# Tuning a nanobody against a TetR/AcrR family regulator

The target was a TetR/AcrR family transcriptional regulator C-terminal domain-containing protein. The site was a mostly helical surface toward its N-terminus, where leucines and aromatic rings lay among charged side chains.

Target sequence: MEQKTDLRILRTYRSLNEAFTGLMEEKRFEDITVGELCERAMIRRTTFYKHFADKYEYFTFYIKEMRESFESSLAPDIAAYHADSYFISMGRELYNFISEHKKFVENMMESNMLSSLLDLLYDLIKRDLTELILDEYRRRGEKPKRADCEMTAAFYSGGLIYTMRWWQESGIDVTEEDFCAALNRLLGPALNGGIPGR

Starting nanobody (VHH): EVQLVESGGGLVQPGGSLRLSCAASGRREYIPLSGWFRQAPGKGRELVASIFSYRDRTYYPDSVEGRFTISRDNAKRMVYLQMNSLRAEDTAVYYCAAASLKGSGDYYEYWGQGTQVTVSS

Co-folded model of the target and the binder:
Amino acid sequence: MEQKTDLRILRTYRSLNEAFTGLMEEKRFEDITVGELCERAMIRRTTFYKHFADKYEYFTFYIKEMRESFESSLAPDIAAYHADSYFISMGRELYNFISEHKKFVENMMESNMLSSLLDLLYDLIKRDLTELILDEYRRRGEKPKRADCEMTAAFYSGGLIYTMRWWQESGIDVTEEDFCAALNRLLGPALNGGIPGR
Amino acid sequence: EVQLVESGGGLVQPGGSLRLSCAASGRREYIPLSGWFRQAPGKGRELVASIFSYRDRTYYPDSVEGRFTISRDNAKRMVYLQMNSLRAEDTAVYYCAAASLKGSGDYYEYWGQGTQVTVSS
């Protein structure tokens, strides 16, 4: 009995995430109901409410799960990145996600939870860039002000997220290679701990 | 392929404490559920703690509730089991296990080799 409880919870999460992904390919978040989500997932509403108070709490869970899954798909170890290579790799991953999940992204762009999604992505990228910029200084035996590293990270993270938003809204068709080349032209010394271009 | 390796087992007196560690290595994969199991000689394997990445929600059977604490450190790819107030009946091989969202959800997909814990005066 007890050892199956955690696996049942995991299966519930899988079923809900699959159902939600499918529904987001069909309609905006506002238009998805808990009943519809549960029906698609083949779970009872009472099971849903054991885990989540409403669809908004479920959305937060879904996005955090996506974020952690996305982090796991990056190169083998975040410590192997410099801040500039991380920035380009993250841009490439976001480009590929948008290209592979067009209907999901289209409906998400029109949803009332878009800003929550963008904030979560911004926070992830800013956190990682901050630590990578700090690591550049540490390798040189320097003691940078954390606030300066955070400001640089905030600038690049915000720029990336809103560049992706602009690109999606514009409908401009660009290859992955051209998109990454454009991002590469935006790299500056601050991202490398004050060292000009890598 | 994800690989799990336990450490920290050993001999301890009743009432003592021990901390087990589980290190993940190999292919990086998202692991929403981690657990510790134990198996005493001639008995089936039983869950003693589990932890979800979401909110670090934990679960413990009554036999260890209040004595064992599971925790994790995702940056280090580590899962821990703090065992306090150990009893002779806690003597077993302890296994670290993990389940992903890509599996069937009917079992833990990844297992370590086990580490022996012996509680004896």
């Amino acid at each position: 009995m007890e050892q199956k409880t955690d696996l049942r919870i995991l299966r519930t999460y899988r079923s809900l995430n699959e159902a939600f992904t499918g529904l987001m390919e069909e309609k905006r978040f506002e238009d998805i109901t808990v009943g519809e989500l549960c029906e698609r997932a083949m779970i009872r509403r009472t099971t849903f409410y054991k885990h989540f108070a409403d669809k908004y709490e479920y959305f937060t869970f879904y996005i955090k799960e996506m974020r952690e899954s996305f982090e796991s798909s990056l190169a083998p170890d975040i410590a192997a990145y410099h801040a500039d290579s991380y920035f380009i790799s993250m841009g490439r991953e976001l480009y590929n996600f948008i290209s592979e999940h067009k209907k999901f992204v289209e409906n998400m762009m029109e949803s009332n939870m878009l800003s929550s999604l963008l904030d979560l992505l911004y926070d992830l990228i800013k956190r990682d860039l901050t630590e990578l910029i700090l690591d550049e200084y540490r390798r040189r035996g320097e003691k940078p002000k954390r606030a300066d590293c955070e400001m640089t990270a905030a600038f690049y993270s915000g720029g990336l997220i809103y560049t992706m938003r602009w690109w999606q809204e514009s409908g401009i068709d660009v290859t992955e290679e051209d998109f990454c080349a454009a991002l590469n032209r935006l790299l500056g010394p601050a991202l490398n701990g004050g060292i000009p271009g890598r | 392929e994800v690989q799990l390796v336990e450490s920290g087992g050993g001999l301890v007196q009743p009432g003592g404490s021990l901390r087990l560690s589980c290190a993940a290595s190999g292919r990086r994969e998202y692991i929403p559920l981690s657990g510790w199991f134990r198996q005493a000689p001639g008995k089936g394997r039983e869950l003693v703690a589990s932890i979800f990445s979401y909110r670090d929600r934990t679960y413990y059977p009554d036999s260890v509730e209040g004595r064992f604490t599971i925790s994790r450190d995702n940056a280090k790819r580590m899962v821990y089991l703090q065992m306090n107030s150990l009893r002779a009946e806690d003597t077993a091989v302890y296994y670290c296990a993990a389940a992903s969202l890509k599996g069937s959800g009917d079992y833990y997909e990844y297992w370590g080799q086990g580490t022996q814990v012996t509680v004896s005066s």

All structures and binding outcomes here were computed, not measured. Numbering is sequential along each chain, rather than by an antibody scheme. In each round a script altered the parent, meaning the best design so far.

## CDR3 and the target's arginines

Round 1 tried Ser104→Asn + Asp106→Leu, which was predicted to hurt binding. In the parent, Asp106 formed a salt bridge with target Arg11, and the Ser104 backbone hydrogen-bonded to target Arg14. The variant could not be placed reliably on the target, so its contacts were unknown. Losing the charge pair was a plausible cause, although the two changes were not separated.

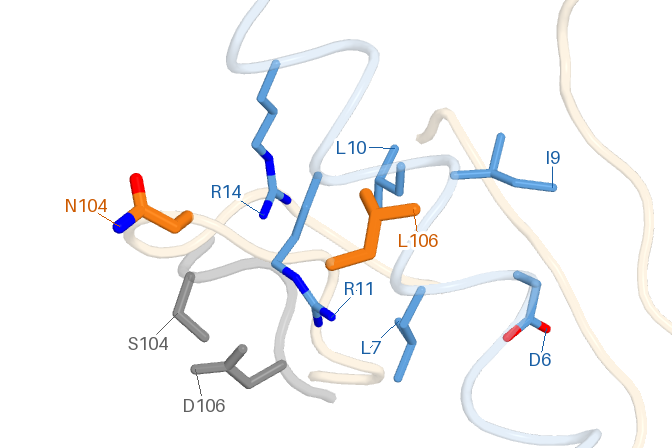
Ser104→Asn + Asp106→Leu laid onto the parent's pose near target Arg11 and Arg14, with old side chains gray, new ones orange and target residues blue. These views use one predicted model apiece and draw its polar contacts as dashes; the text follows the consensus of the predictions, so the two can differ.

With Gly105→Arg in round 2, the binder's modelled hold on the target loosened. The glycine backbone had hydrogen-bonded to target Arg11, and no dependable binding mode emerged for the variant. Arginine may have crowded the loop or been repelled by the target's own arginines.

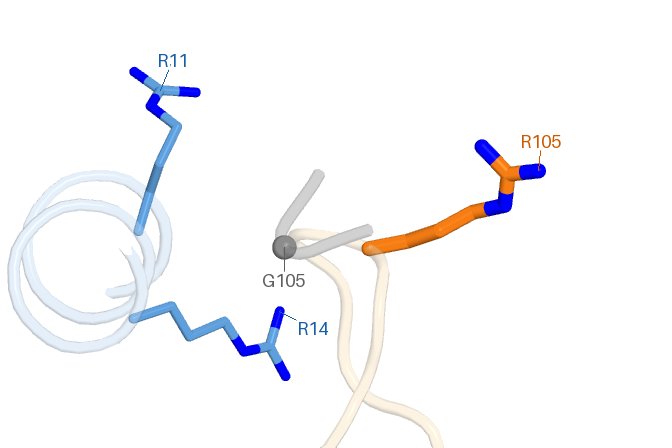
Gly105→Arg beside target Arg11 and Arg14.

With Ser100→Asp + Gly105→Trp in round 3, the binder was predicted to bind less tightly. Ser100 had only grazed target Leu10, whereas Gly105 supplied the backbone bond to target Arg11. The variant's placement was uncertain, and either change could have been responsible, but a bulky ring might well disturb a turn built around glycine.

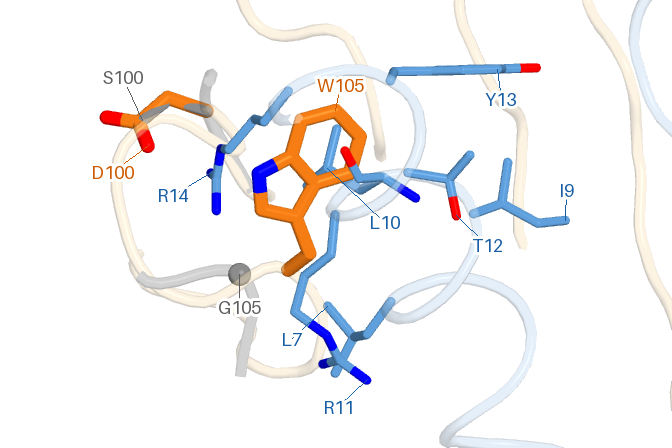
Ser100→Asp + Gly105→Trp laid onto the parent's pose near target Leu10, Arg11 and Arg14.

Round 4's Asp106→Trp change hurt predicted binding. Tryptophan could not replace the salt bridge to target Arg11, and the complex was poorly defined. This time position 106 changed alone, strengthening the inference that a small acidic side chain suited this basic patch.

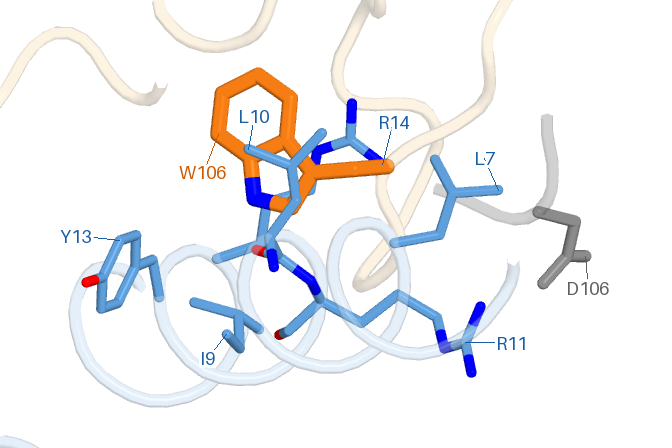
Asp106→Trp laid onto the parent's pose near target Leu7, Arg11 and Arg14.

## Loop contacts along the helices

With Tyr108→His in round 5, the computed hold weakened. Tyr108 in CDR3 had hydrogen-bonded to target Asp6 and rested against both that residue and target Leu7. No trustworthy pose was found with histidine, whose shorter reach probably could not serve both roles.

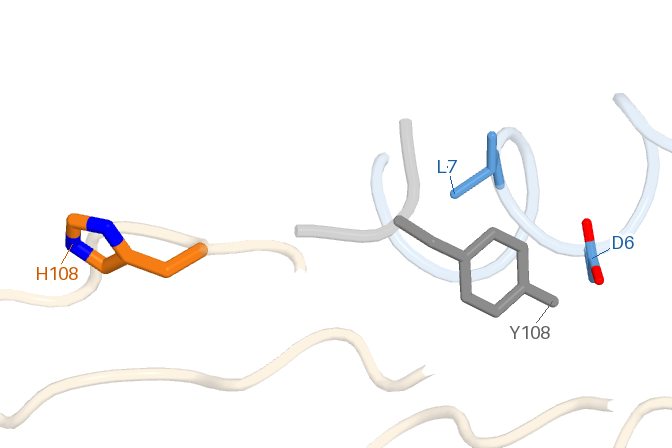
Tyr108→His laid onto the parent's pose beside target Asp6 and Leu7.

With Tyr30→Phe + Ser100→Lys in round 6, the binder was expected to bind less tightly. Tyr30 in CDR1 had lain along target Glu65, Glu68 and Ser69, hydrogen-bonding to the first. Phenylalanine removed its hydroxyl, while lysine added a long, positive side chain near target Arg14. Either could have mattered, and the variant's geometry was too uncertain to say which.

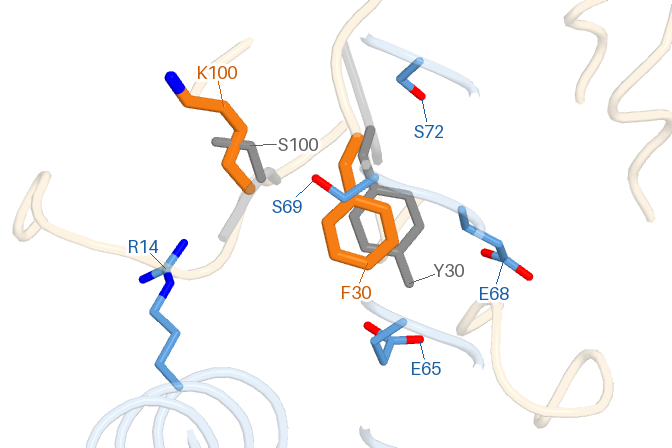
Tyr30→Phe + Ser100→Lys laid onto the parent's pose near target Arg14, Glu65, Glu68 and Ser69.

The Leu101→Ser change in round 7 was predicted to hurt binding. Leu101 had nestled against target Leu10 and Arg14, with a backbone hydrogen bond to the latter. The variant had no settled pose. Serine could in principle keep a backbone bond, so lost nonpolar packing was the likelier explanation.

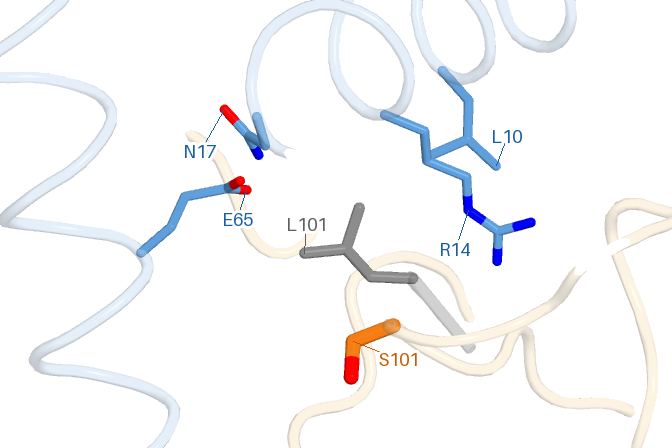
Leu101→Ser among target Leu10, Arg14, Asn17 and Glu65.

With Gly105→Tyr in round 8, the modelled grip slackened. The parent's backbone bond to target Arg11 again gave way to an unreliable complex. Since a neutral ring fared poorly, as arginine had, charge alone could not explain this position. Limited room or a need for glycine's backbone freedom fitted all the replacements better.

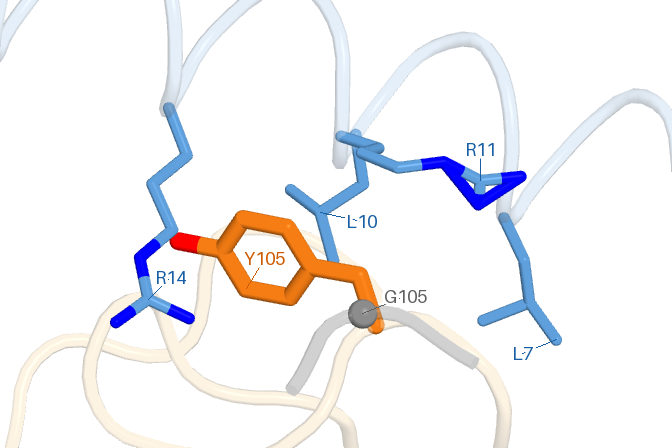
Gly105→Tyr near target Leu7, Leu10, Arg11 and Arg14.

## CDR2 and CDR1 at the nonpolar patch

With Phe52→Asn in round 9, the binder appeared in the prediction to bind less tightly. Its Phe52, in CDR2, had covered target Asp6, Ile9, Leu10 and Tyr13. A small polar amide was presumably a poor match for that largely greasy surface, and the variant could not be positioned with confidence. The starting design was still the parent.

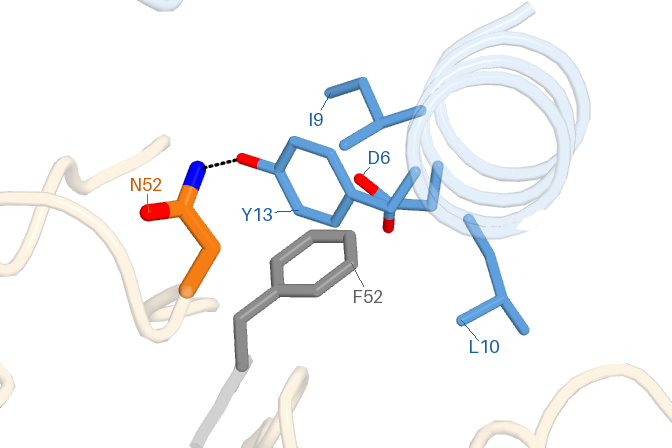
Binder Phe52→Asn facing target Asp6, Ile9, Leu10 and Tyr13.

Round 10's Tyr59→Ile change helped predicted binding. Tyrosine at this CDR2 position had made no consistent target contact, whereas isoleucine sat against target Thr5 and Asp6. The compact, branched side chain seemed to fit the start of that helix better. This apparently outweighed losing binder Arg28's contact with target Ser72 and binder Ser53's hydrogen bond to target Glu68. The variant became the parent.

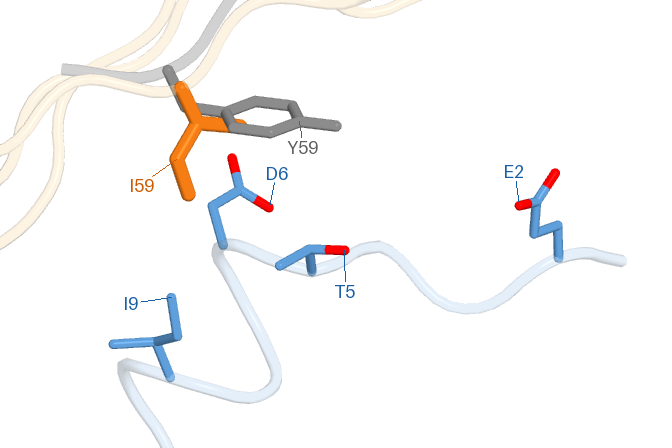
Tyr59→Ile beside target Glu2, Thr5, Asp6 and Ile9.

With Tyr30→His + Pro32→Phe in round 11, the modelled hold tightened. His30 preserved what tyrosine did in the parent: a hydrogen bond to target Glu65, packing against target Glu65 and Glu68, and a backbone bond to target Ser72. Pro32 had touched target Leu10, and Phe32 extended that contact to target Tyr13 and Phe61.

The neighbors shifted too. Binder Tyr54 and Leu101 gained contact with target Tyr13, and binder Ala99 with target Leu10. Binder Phe52 let go of both those residues, and binder Ser50 lost its hydrogen bond to target Asp6. A better-filled aromatic cluster was a reasonable explanation, but neither change was tested alone. Both were carried forward.

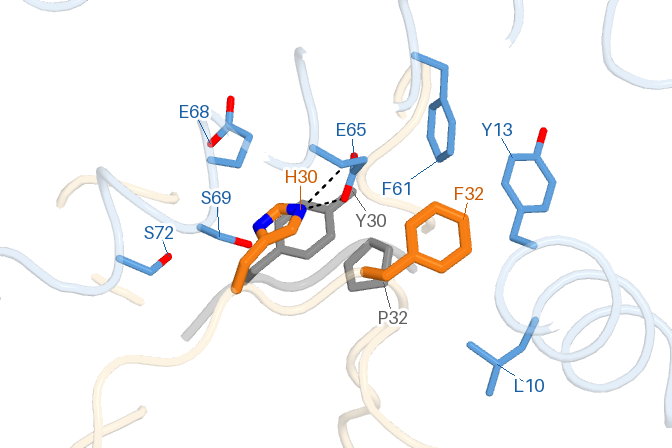
Tyr30→His + Pro32→Phe with target Leu10, Tyr13, Phe61, Glu65, Glu68 and Ser72.

## The CDR3 backbone around target Arg14

With Ser104→Pro in round 12, the binder was predicted to bind about as tightly as before. Proline kept the backbone hydrogen bond to target Arg14, which made sense because a carbonyl can accept that bond without help from serine's hydroxyl. The parent retained Ser104.

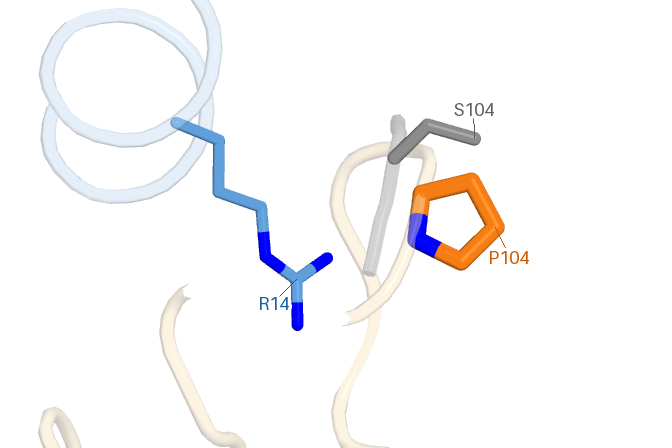
Ser104→Pro beside target Arg14.

Round 13 tried Glu29→Val + Gly103→Gln, which helped computed binding. Valine in CDR1 only brushed target Ser72, as glutamate had, and Gln103 kept glycine's backbone bond to target Arg14. That arginine gained a backbone partner in binder Tyr107 and lost one in binder Ser104, while binder Ser50 drew away from target Asp6. These contacts did not clearly explain the gain. Removing a negative charge near an acidic helix or subtly reshaping CDR3 might have contributed. Both changes joined the parent.

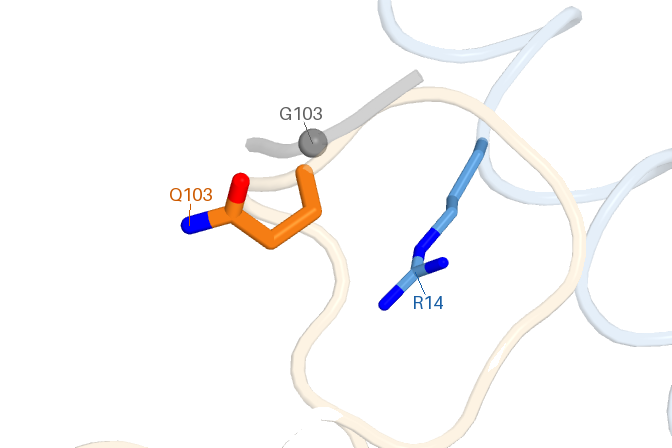
Gly103→Gln beside target Arg14.

## CDR2 around target Asp6

With Phe52→Tyr in round 14, the binder's predicted hold loosened. Phenylalanine had contacted target Asp6 and Ile9, but tyrosine kept only the latter. A new hydrogen bond from binder Ser53 to target Glu65 evidently did not compensate. Together with the asparagine result, this suggested that the spot favored a plain nonpolar ring, and Phe52 stayed.

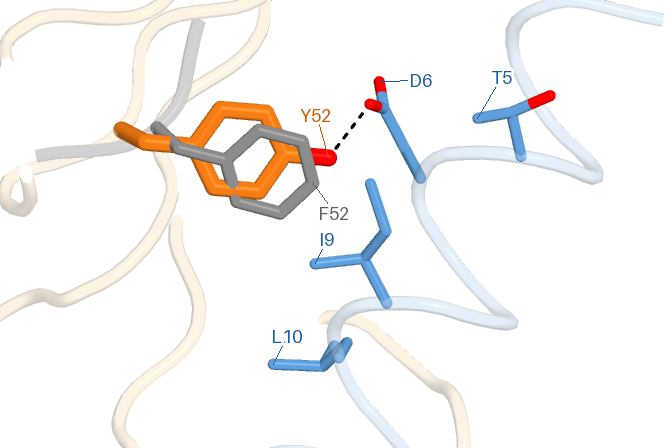
Binder Phe52→Tyr near target Thr5, Asp6, Ile9 and Leu10.

With Ile59→His in round 15, the binder was expected to bind roughly as tightly as the parent. Histidine traded packing against target Thr5 and Asp6 for a hydrogen bond to that aspartate. Binder Ser50 also bonded to it, and framework Phe37 and Leu47 reached target Gln3 and Glu2, respectively. However, binder Tyr108 lost its bond and packing with target Asp6, and binder His30 its packing with target Glu65. Gains and losses seemed to cancel, and Ile59 was retained.

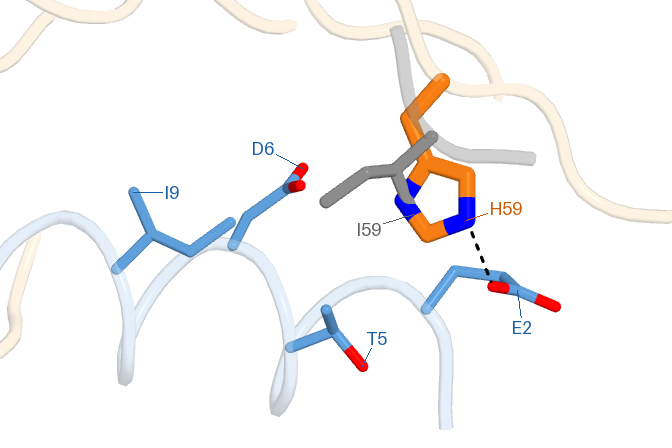
Ile59→His beside target Glu2, Thr5, Asp6 and Ile9.

## The whole interface

The best design came from round 13 and carried Glu29→Val + Tyr30→His + Pro32→Phe + Tyr59→Ile + Gly103→Gln. Its predicted binding was far better than the starting nanobody's, and its interface was modelled with confidence.

Final sequence: EVQLVESGGGLVQPGGSLRLSCAASGRRVHIFLSGWFRQAPGKGRELVASIFSYRDRTIYPDSVEGRFTISRDNAKRMVYLQMNSLRAEDTAVYYCAAASLKQSGDYYEYWGQGTQVTVSS

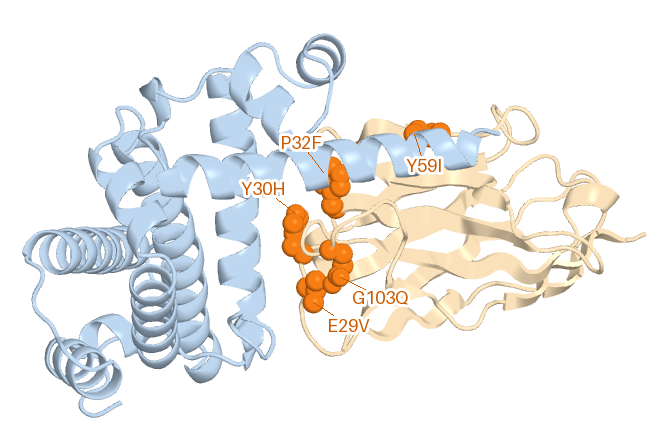
The final complex, with the target pale blue, the binder pale orange and side chains that differ from the start as orange spheres.

The predictions favored a nonpolar center, with binder Phe32, Leu33, Phe52, Tyr54 and Leu101 spread over target Ile9, Leu10, Tyr13 and Phe61. Near target Asp6, they favored tyrosine at binder position 108 and isoleucine or histidine at 59. Around the rim, binder Asp106, Glu109 and Arg55 paired with target Arg11, Arg14 and Glu57, respectively, although only the first pair was probed. A hydrogen-bonding ring at binder position 30 met target Glu65.

CDR3 held target Arg14 largely through its backbone, tolerating glutamine at 103 and proline at 104 but preferring glycine at 105. The predictions argued against adding bulk at that glycine, swapping Asp106 for a hydrophobic residue, shortening Leu101 or Tyr108 to a more polar side chain, or adding polarity at binder Phe52.